# Antibody Fv design against an Immunity 53 family protein

The target is an Immunity 53 family protein from the PVC group, possibly a single domain of it.

Target sequence: MEELKKLQKWYEDQCNGDWEHQYGVSINTLDNPGWTVMIDLNDTPLNNKQFETVAEGVGEKSIPESNNWIECKIENNQFVGVGGPDKLERIIEIFLNWANNTNL

Starting Fv, with heavy and light chains each numbered sequentially: VH: EVQLVESGAEVKKPGSSVKVSCKASGGTFLVYTFSWVRQAPGQGLEWMGGIIYIFVTANYAQKFQGRVTITADRSTSTVYMELSGLRSEDTAVYYCARGSDISHARYISLWGRGTLVTVSS VL: QSVLTQPPSASGTPGQRVTISCSGSSSFDEKAFIYWYQQLPGTAPKLLIYRNNQRPSGVPDRFSGSKSGTSASLAISGLRSEDEADYYCATVDYKLKANVFGGGTKLTVL

Here is the predicted structure of the unmutated complex.
């Protein structure tokens, strides 16, 4: 709940009559199951801001049937968060903590 | 603009192996699957296998089981396909292709330009 | 080829409407989506239709898809010489985690 309101506020703060016509936030479900959160960083204060990849339960040693997995990283000027079915709020929290951190 | 770029054309002898790489310029990888599809001269499209990039988990068409290996190097954002025990009928254009979603080999939305592998003695 | 069967060829004259059929075998999930790819001579395939009847941006509306049960059809209205290409139907087999292609249809424009 609180994370969703904070994400809504972040989005609102990016809206300037131009950015929201080319860029945005997308949240989708996955057939695996899971969630994606993809957030365009172009022309925002977060562009080129360093992000430390979060990765748990992914890669070569992952357990395919597990729902306990998450990865967040920056790819091609996007924040890309992906995780299992109970990870949506955590993905949003990771983004917001990074976005609001001034002492990295 | 996202482009998938396969490694260059190769000429191979029967019985040998070939390993083709695929990199993307721009775009994202994490949320996608990748497939390898081949097309012999004058023939149709043949799905060989695919990989879920985030889990590095591959699966293969029954026809190629035991001969094909699909891998990913997440540190270099590169997908590979290796085909062993090459025969003349393996002469084909090999396409790297990106699926639409990480969970399965969902529909292919983006194709590479393909690379020719010729098997001749 | 695969569990999807297409006629090997089709033909038409400019301005006419042509349909290309695609039939699924018994292993085909009748709720699965059908996709269509266009392959112009000497080029890589290109997505033409997704999810039975959706067009990606840049695909003219004279291309249309339909599906009923295990059968699907691609229709091309107002046929043009540049439509001469190979057309493949495809699906995703969720249980096998595999892409399945039809054998392809060579469309000739008179």
């Amino acid at each position: 709940m609180e994370e969703l309101k904070k994400l809504q506020k972040w989005y609102e703060d990016q809206c300037n009559g131009d950015w929201e016509h080319q860029y945005g936030v997308s949240i989708n479900t996955l057939d695996n199951p899971g969630w994606t959160v993809m957030i365009d960083l172009n022309d925002t204060p977060l562009n080129n801001k360093q992000f430390e990849t979060v990765a748990e339960g992914v890669g070569e040693k992952s357990i395919p049937e597990s729902n306990n997995w998450i990865e967040c990283k920056i790819e091609n000027n996007q924040f890309v968060g992906v995780g299992g079915p109970d990870k949506l709020e955590r993905i949003i929290e990771i983004f917001l903590n990074w976005a609001n951190n001034t002492n990295l | 603009e996202v482009q998938l770029v396969e490694s260059g054309a190769e000429v191979k002898k029967p019985g040998s192996s070939v390993k083709v790489s695929c990199k993307a310029s721009g775009g994202t990888f994490l949320v996608y699957t990748f497939s390898w599809v081949r097309q012999a001269p004058g023939q149709g499209l043949e799905w060989m296998g695919g990989i879920i990039y985030i889990f590095v988990t591959a699966n293969y068409a029954q026809k190629f089981q035991g001969r094909v290996t699909i891998t990913a190097d997440r540190s270099t954002s590169t997908v590979y396909m290796e085909l062993s025990g090459l025969r003349s009928e393996d002469t084909a254009v090999y396409y790297c292709a990106r699926g639409s979603d990480i969970s399965h080999a969902r529909y292919i939305s983006l194709w590479g330009r393909g690379t020719l592998v010729t098997v001749s003695s | 080829q695969s569990v999807l069967t297409q006629p090997p060829s089709a033909s038409g004259t400019p301005g006419q409407r042509v349909t290309i059929s695609c039939s699924g075998s018994s292993s085909f999930d009748e709720k699965a989506f059908i996709y269509w790819y266009q392959q112009l001579p000497g080029t890589a395939p290109k997505l033409l239709i997704y999810r039975n009847n959706q067009r990606p941006s840049g695909v003219p509306d004279r291309f249309s898809g339909s599906k009923s049960g295990t059968s699907a059809s691609l229709a091309i209205s107002g046929l043009r010489s540049e439509d001469e290409a190979d057309y493949y139907c495809a699906t995703v087999d969720y249980k096998l985690k595999a892409n399945v292609f039809g054998g392809g249809t060579k469309l000739t424009v008179l």

Every structure and binding outcome here is a computational prediction, and none has been measured.

## CDR-H1 and the target strands

The first variant combines heavy G27L and L30N in CDR-H1 and is predicted to impair binding. Heavy L30 lies against target E71, K73, V80 and V82, with a backbone hydrogen bond to E75, whereas asparagine offers only a hydrogen bond to E71. Heavy L27, like the glycine, just grazes the target. Lost hydrophobic packing is a plausible cause, though the mutations are not tested apart. The starting Fv remains the working design.

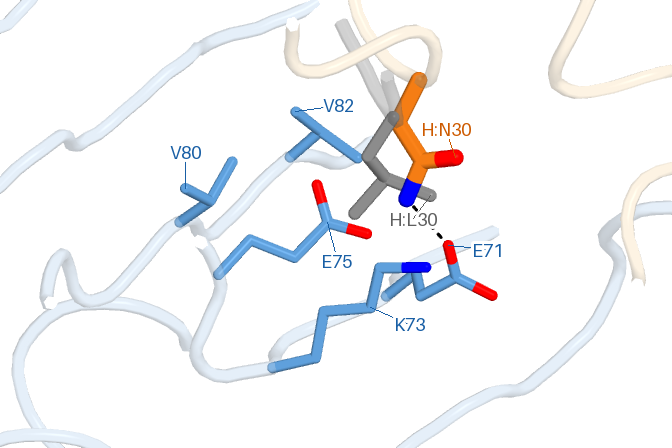
Heavy L30N beside target E71, K73, E75, V80 and V82, with the old side chain gray, the new one orange and target residues blue. Only one of the repeated predictions is pictured each time, with dashes for its possible hydrogen bonds; the text goes by what most predictions agree on, which may be fewer bonds.

Heavy F29E leaves predicted binding about the same. The backbone hydrogen bond to target E75 disappears, and the glutamate sits near that like charge. Heavy L30 loses some packing while heavy T28, V31 and F55 gain some, which may balance out. The mutation is not kept.

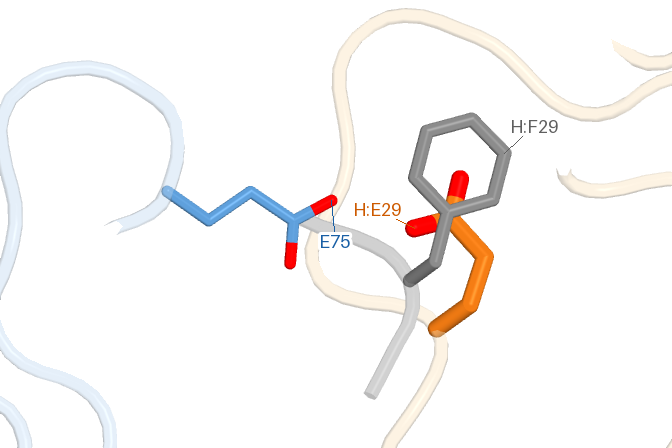
Heavy F29E near target E75.

## CDR-H2 and its neighboring loops

Heavy F55D, in CDR-H2, is predicted to impair binding severely. The phenylalanine rests on target V58 and W69, but the aspartate variant cannot be placed on the target with confidence. One possible reason is that a carboxylate is costly to bury against these nonpolar side chains, especially on an acidic target.

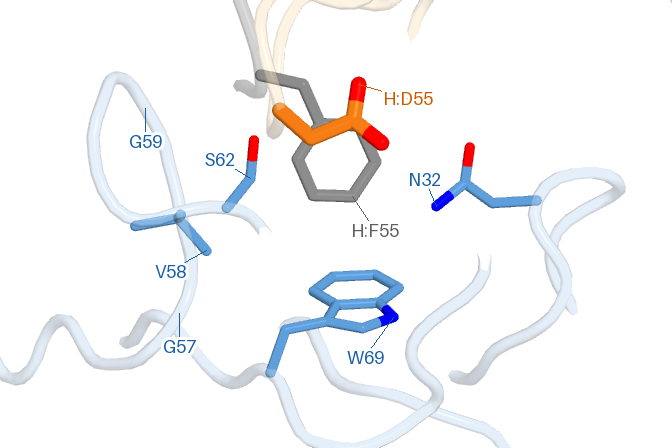
Heavy F55D with target N32, G57, V58, G59, S62 and W69.

With heavy I102W, in CDR-H3, predicted binding is essentially unchanged. Isoleucine contacts target L30 and W69, while tryptophan lies on N28, T36 and M38. The larger side chain seems to trade one patch for another, and isoleucine stays.

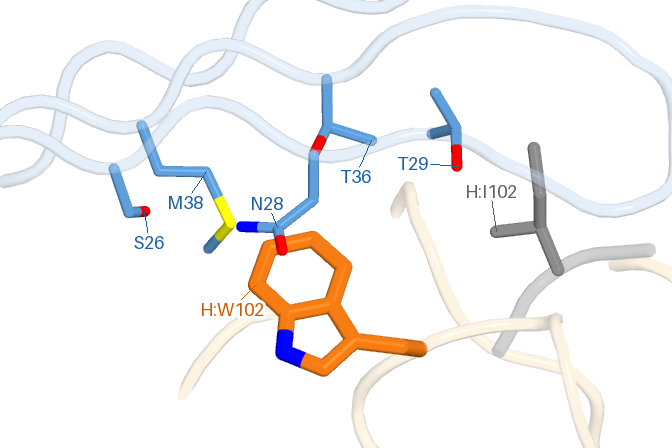
Heavy I102W with target S26, N28, T29, T36 and M38, the old binder overlaid on the new pose.

Heavy V56L, in CDR-H2, is predicted to improve binding. Valine touches target G59 and E60, and leucine only G59, so the contacts do not explain the gain. Leucine may fit more closely over the backbone that the glycine leaves exposed. This variant becomes the working design.

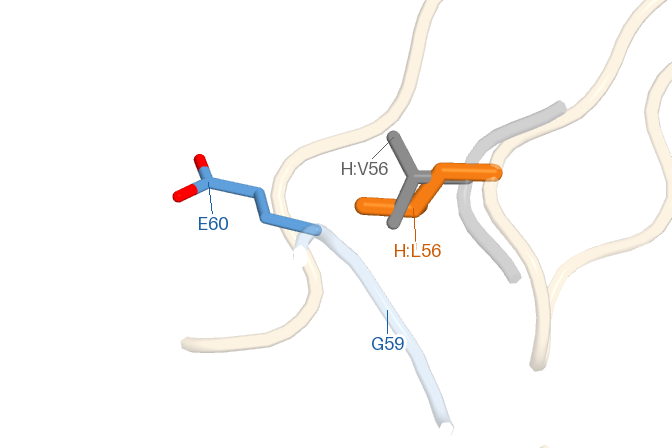
Heavy V56L beside target G59 and E60.

Pairing heavy F29L with heavy L56G is predicted to impair binding sharply. Heavy L29 only brushes target E75, and heavy positions 29 and 30 both lose their backbone hydrogen bonds to it, although heavy G27 and T28 form new bonds. Heavy G56 gives up the packing on target G59 and may also loosen CDR-H2. This variant alone cannot apportion the loss.

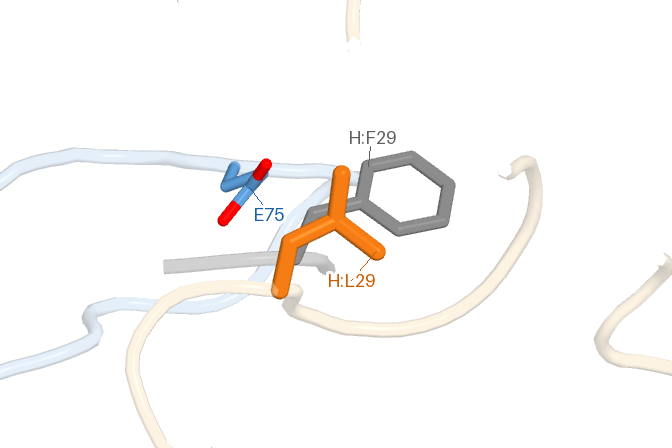
Heavy F29L near target E75.

Heavy T28Q, in CDR-H1, is also predicted to impair binding. In the working design, threonine sits against target M38, E75, Q78 and V80. Glutamine adds hydrogen bonds to Q78 and the E75 backbone but leaves V80. Exposed hydrogen bonds compete with water, so they may not repay the lost packing and the cost of ordering a longer side chain.

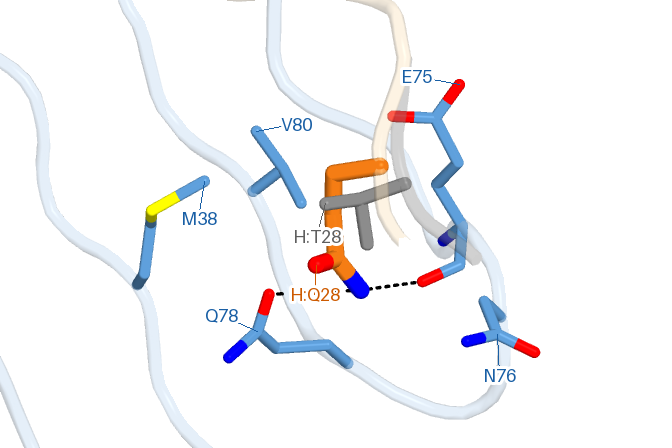
Heavy T28Q among target M38, E75, N76, Q78 and V80.

For heavy L56Q, the prediction is impaired binding. Leucine's packing on target G59 dwindles to a marginal contact with glutamine. The polar amide appears to be a poor substitute for a branched hydrocarbon here, and heavy L56 is retained.

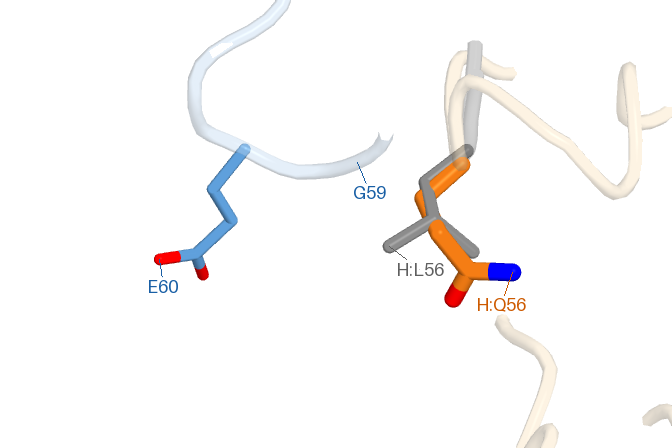
Heavy L56Q beside target G59 and E60.

## CDR-H3 and the segment around target D31

Heavy D101L is predicted to improve binding. The aspartate has no persistent contact, whereas leucine settles on target L30 and forms a main-chain hydrogen bond with target D31. Heavy S103 gains hydrogen bonds to target T29, and light Y94 comes to rest on D31. Replacing an acid with a hydrophobic group probably lets the loop seat against this acidic segment. The mutation joins the working design.

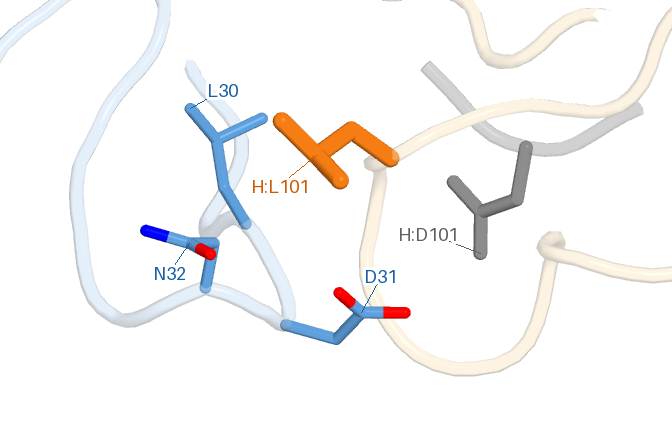
Heavy D101L with target L30, D31 and N32, the old binder overlaid on the new pose.

Next door, heavy I102L makes no clear difference to predicted binding. Isoleucine now contacts target N28 and T36, and leucine contacts N28 and L30. As with tryptophan, a different hydrophobic shape seems to find an equivalent resting place. The working design is unchanged.

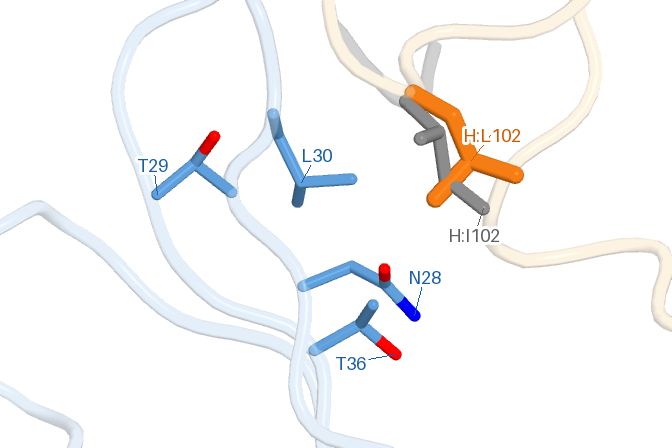
Heavy I102L with target N28, T29, L30 and T36.

## CDR-L2 and CDR-H1

Light P56S, in CDR-L2, is predicted to have little effect on binding. Neither proline nor serine makes lasting contact with the target, which fits a position outside the interface. It is not carried forward.

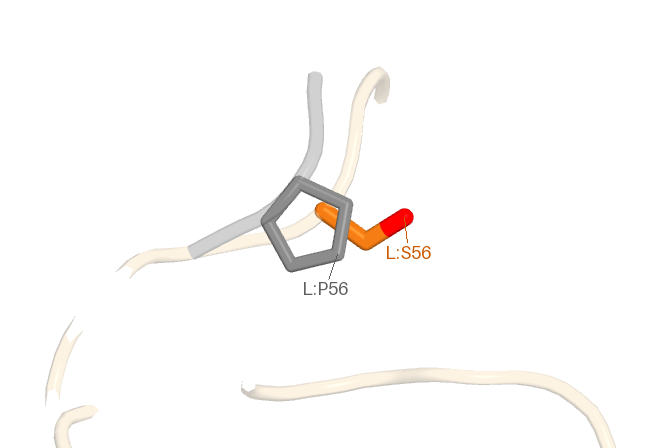
Light P56S, with no target residue close enough to be drawn.

Together, heavy F29L and light Q54E are predicted to improve binding, and both enter the working design. Neither new residue holds a contact with the target. Heavy positions 29 and 30 lose their backbone hydrogen bonds to target E75, while heavy T28 gains a hydrogen bond to it. These contacts do not account for the gain, and neither mutation can be credited alone. Since heavy F29L is tolerated here, heavy L56G becomes the likelier cause of the earlier pair's loss.

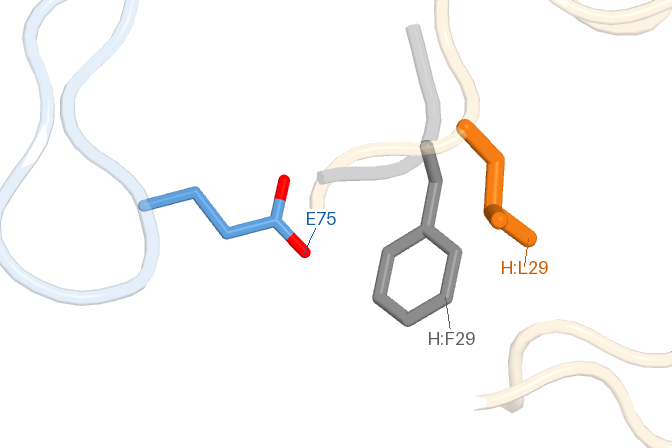
Heavy F29L near target E75.

## CDR-H2 and CDR-H3 around target W69

Heavy I54V leaves predicted binding roughly level. Valine keeps the packing on target V58 and W69 and the main-chain hydrogen bond with G59, but no longer reaches V82. That last contact appears dispensable, though the working design keeps isoleucine.

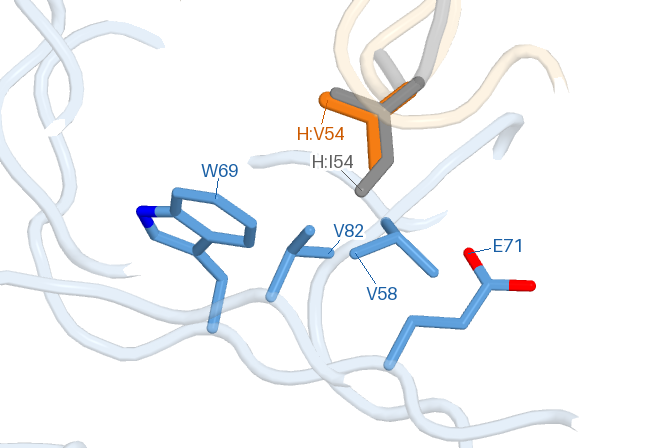
Heavy I54V with target V58, W69, E71 and V82.

Heavy L101Y is predicted neither to improve nor to impair binding appreciably. Both side chains lie on target L30 and N32, and the main-chain hydrogen bond with D31 persists. The site apparently accepts an aromatic ring as readily as leucine, which stays.

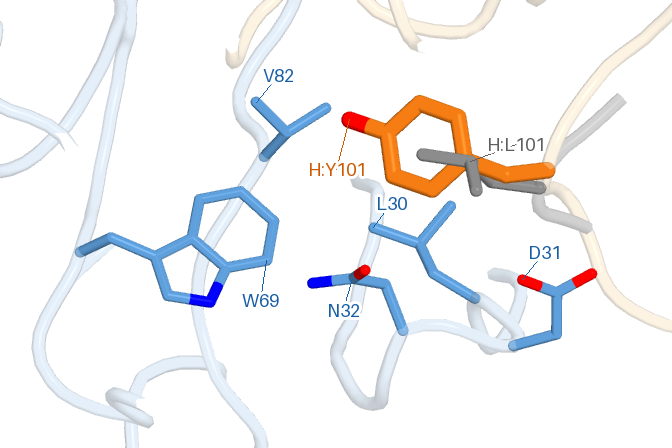
Heavy L101Y with target L30, D31, N32, W69 and V82.

Predicted binding also holds about steady with heavy F55S. Serine gives up the ring's packing on target N32, V58, S62 and W69 but keeps the backbone hydrogen bond to S62. This suggests that aspartate's charge mattered more than the missing ring, although that mutation was made in an earlier working design. Phenylalanine is retained.

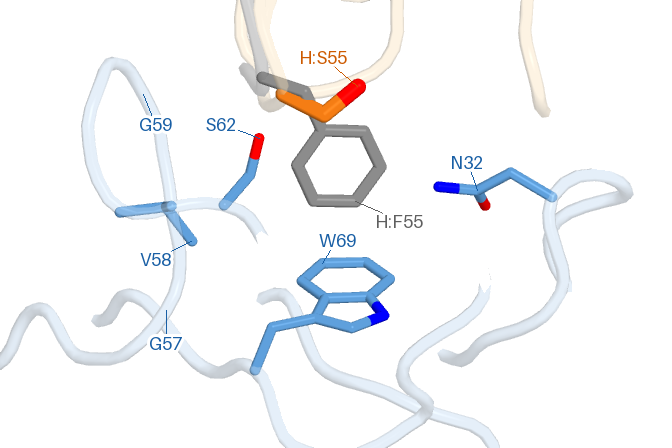
Heavy F55S with target N32, G57, V58, G59, S62 and W69.

Heavy L56F is predicted to impair binding. The ring still covers target G59 and also reaches E60, so a lack of contact is not the explanation. Valine touched E60 too and fared worse than leucine, suggesting that the fit over G59 matters more than the area covered. Leucine stays.

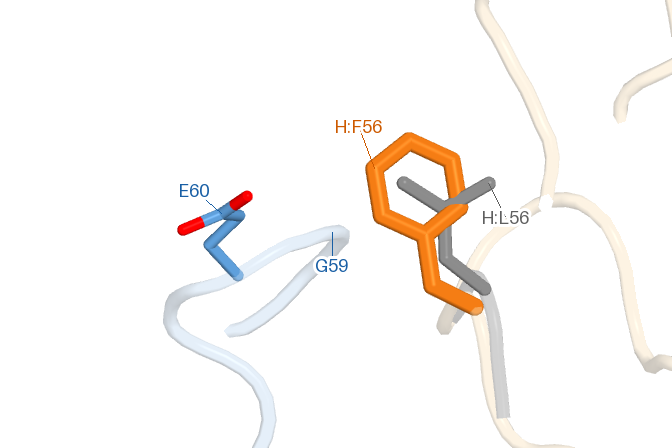
Heavy L56F beside target G59 and E60.

Reverting heavy position 101 with L101D is predicted to impair binding greatly. The packing on target L30 and N32 and the main-chain bond with D31 vanish, as do the hydrogen bonds from heavy S103 to target T29. This mirrors D101L and supports the inference that this position helps seat the whole loop.

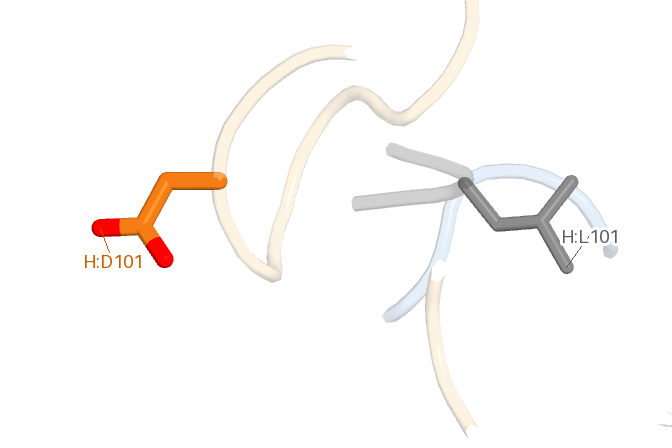
Heavy L101D, with the old binder overlaid on the new pose and no target residue close enough to be drawn.

## The resulting design

The best design carries heavy F29L, V56L and D101L with light Q54E. It is predicted to bind far better than the starting Fv, and its interface is modelled with confidence.

Final sequence: VH: EVQLVESGAEVKKPGSSVKVSCKASGGTLLVYTFSWVRQAPGQGLEWMGGIIYIFLTANYAQKFQGRVTITADRSTSTVYMELSGLRSEDTAVYYCARGSLISHARYISLWGRGTLVTVSS VL: QSVLTQPPSASGTPGQRVTISCSGSSSFDEKAFIYWYQQLPGTAPKLLIYRNNERPSGVPDRFSGSKSGTSASLAISGLRSEDEADYYCATVDYKLKANVFGGGTKLTVL

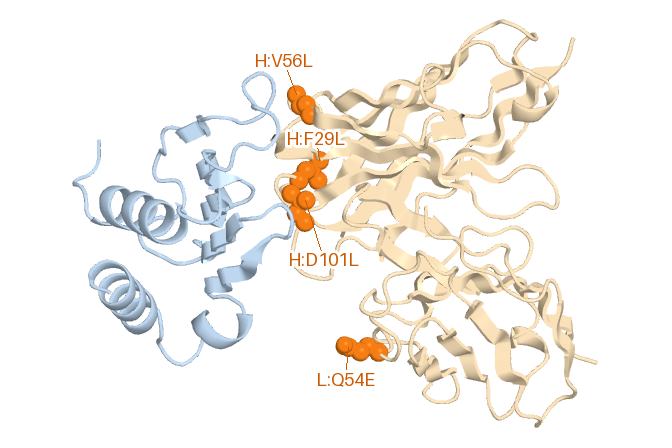
The final complex, with the target pale blue, the binder pale orange and side chains that differ from the start shown as orange spheres.

## What this target wants from a binder

The predictions favor an interface carried mostly by the heavy chain. In CDR-H3, they favor leucine or tyrosine at heavy 101, lying on target L30 and N32 while the loop hydrogen-bonds to T29 and D31. Heavy 102 accepts isoleucine, leucine or tryptophan.

In CDR-H2, leucine is the best residue tried at heavy 56, over target G59. Heavy 54 takes isoleucine or valine against target V58 and W69, and heavy 55 tolerates phenylalanine or serine.

In CDR-H1, the predictions favor threonine over glutamine at heavy 28 and, less certainly, leucine at heavy 30 against the target strands. Heavy V31 covers target T36 and M38. The salt bridges from heavy R74 to target E71 and from heavy R106 to target D31 appear in both the starting and final models, but none of these last three binder positions is varied.

Above all, the predictions argue against aspartate at heavy 55 or 101, and they also disfavor glutamine, phenylalanine and probably glycine at heavy 56. Acids are not penalized everywhere, since glutamate is tolerated at heavy 29 and present at light 54. What the models seem to reject is negative charge where a loop must lie against the target's nonpolar side chains.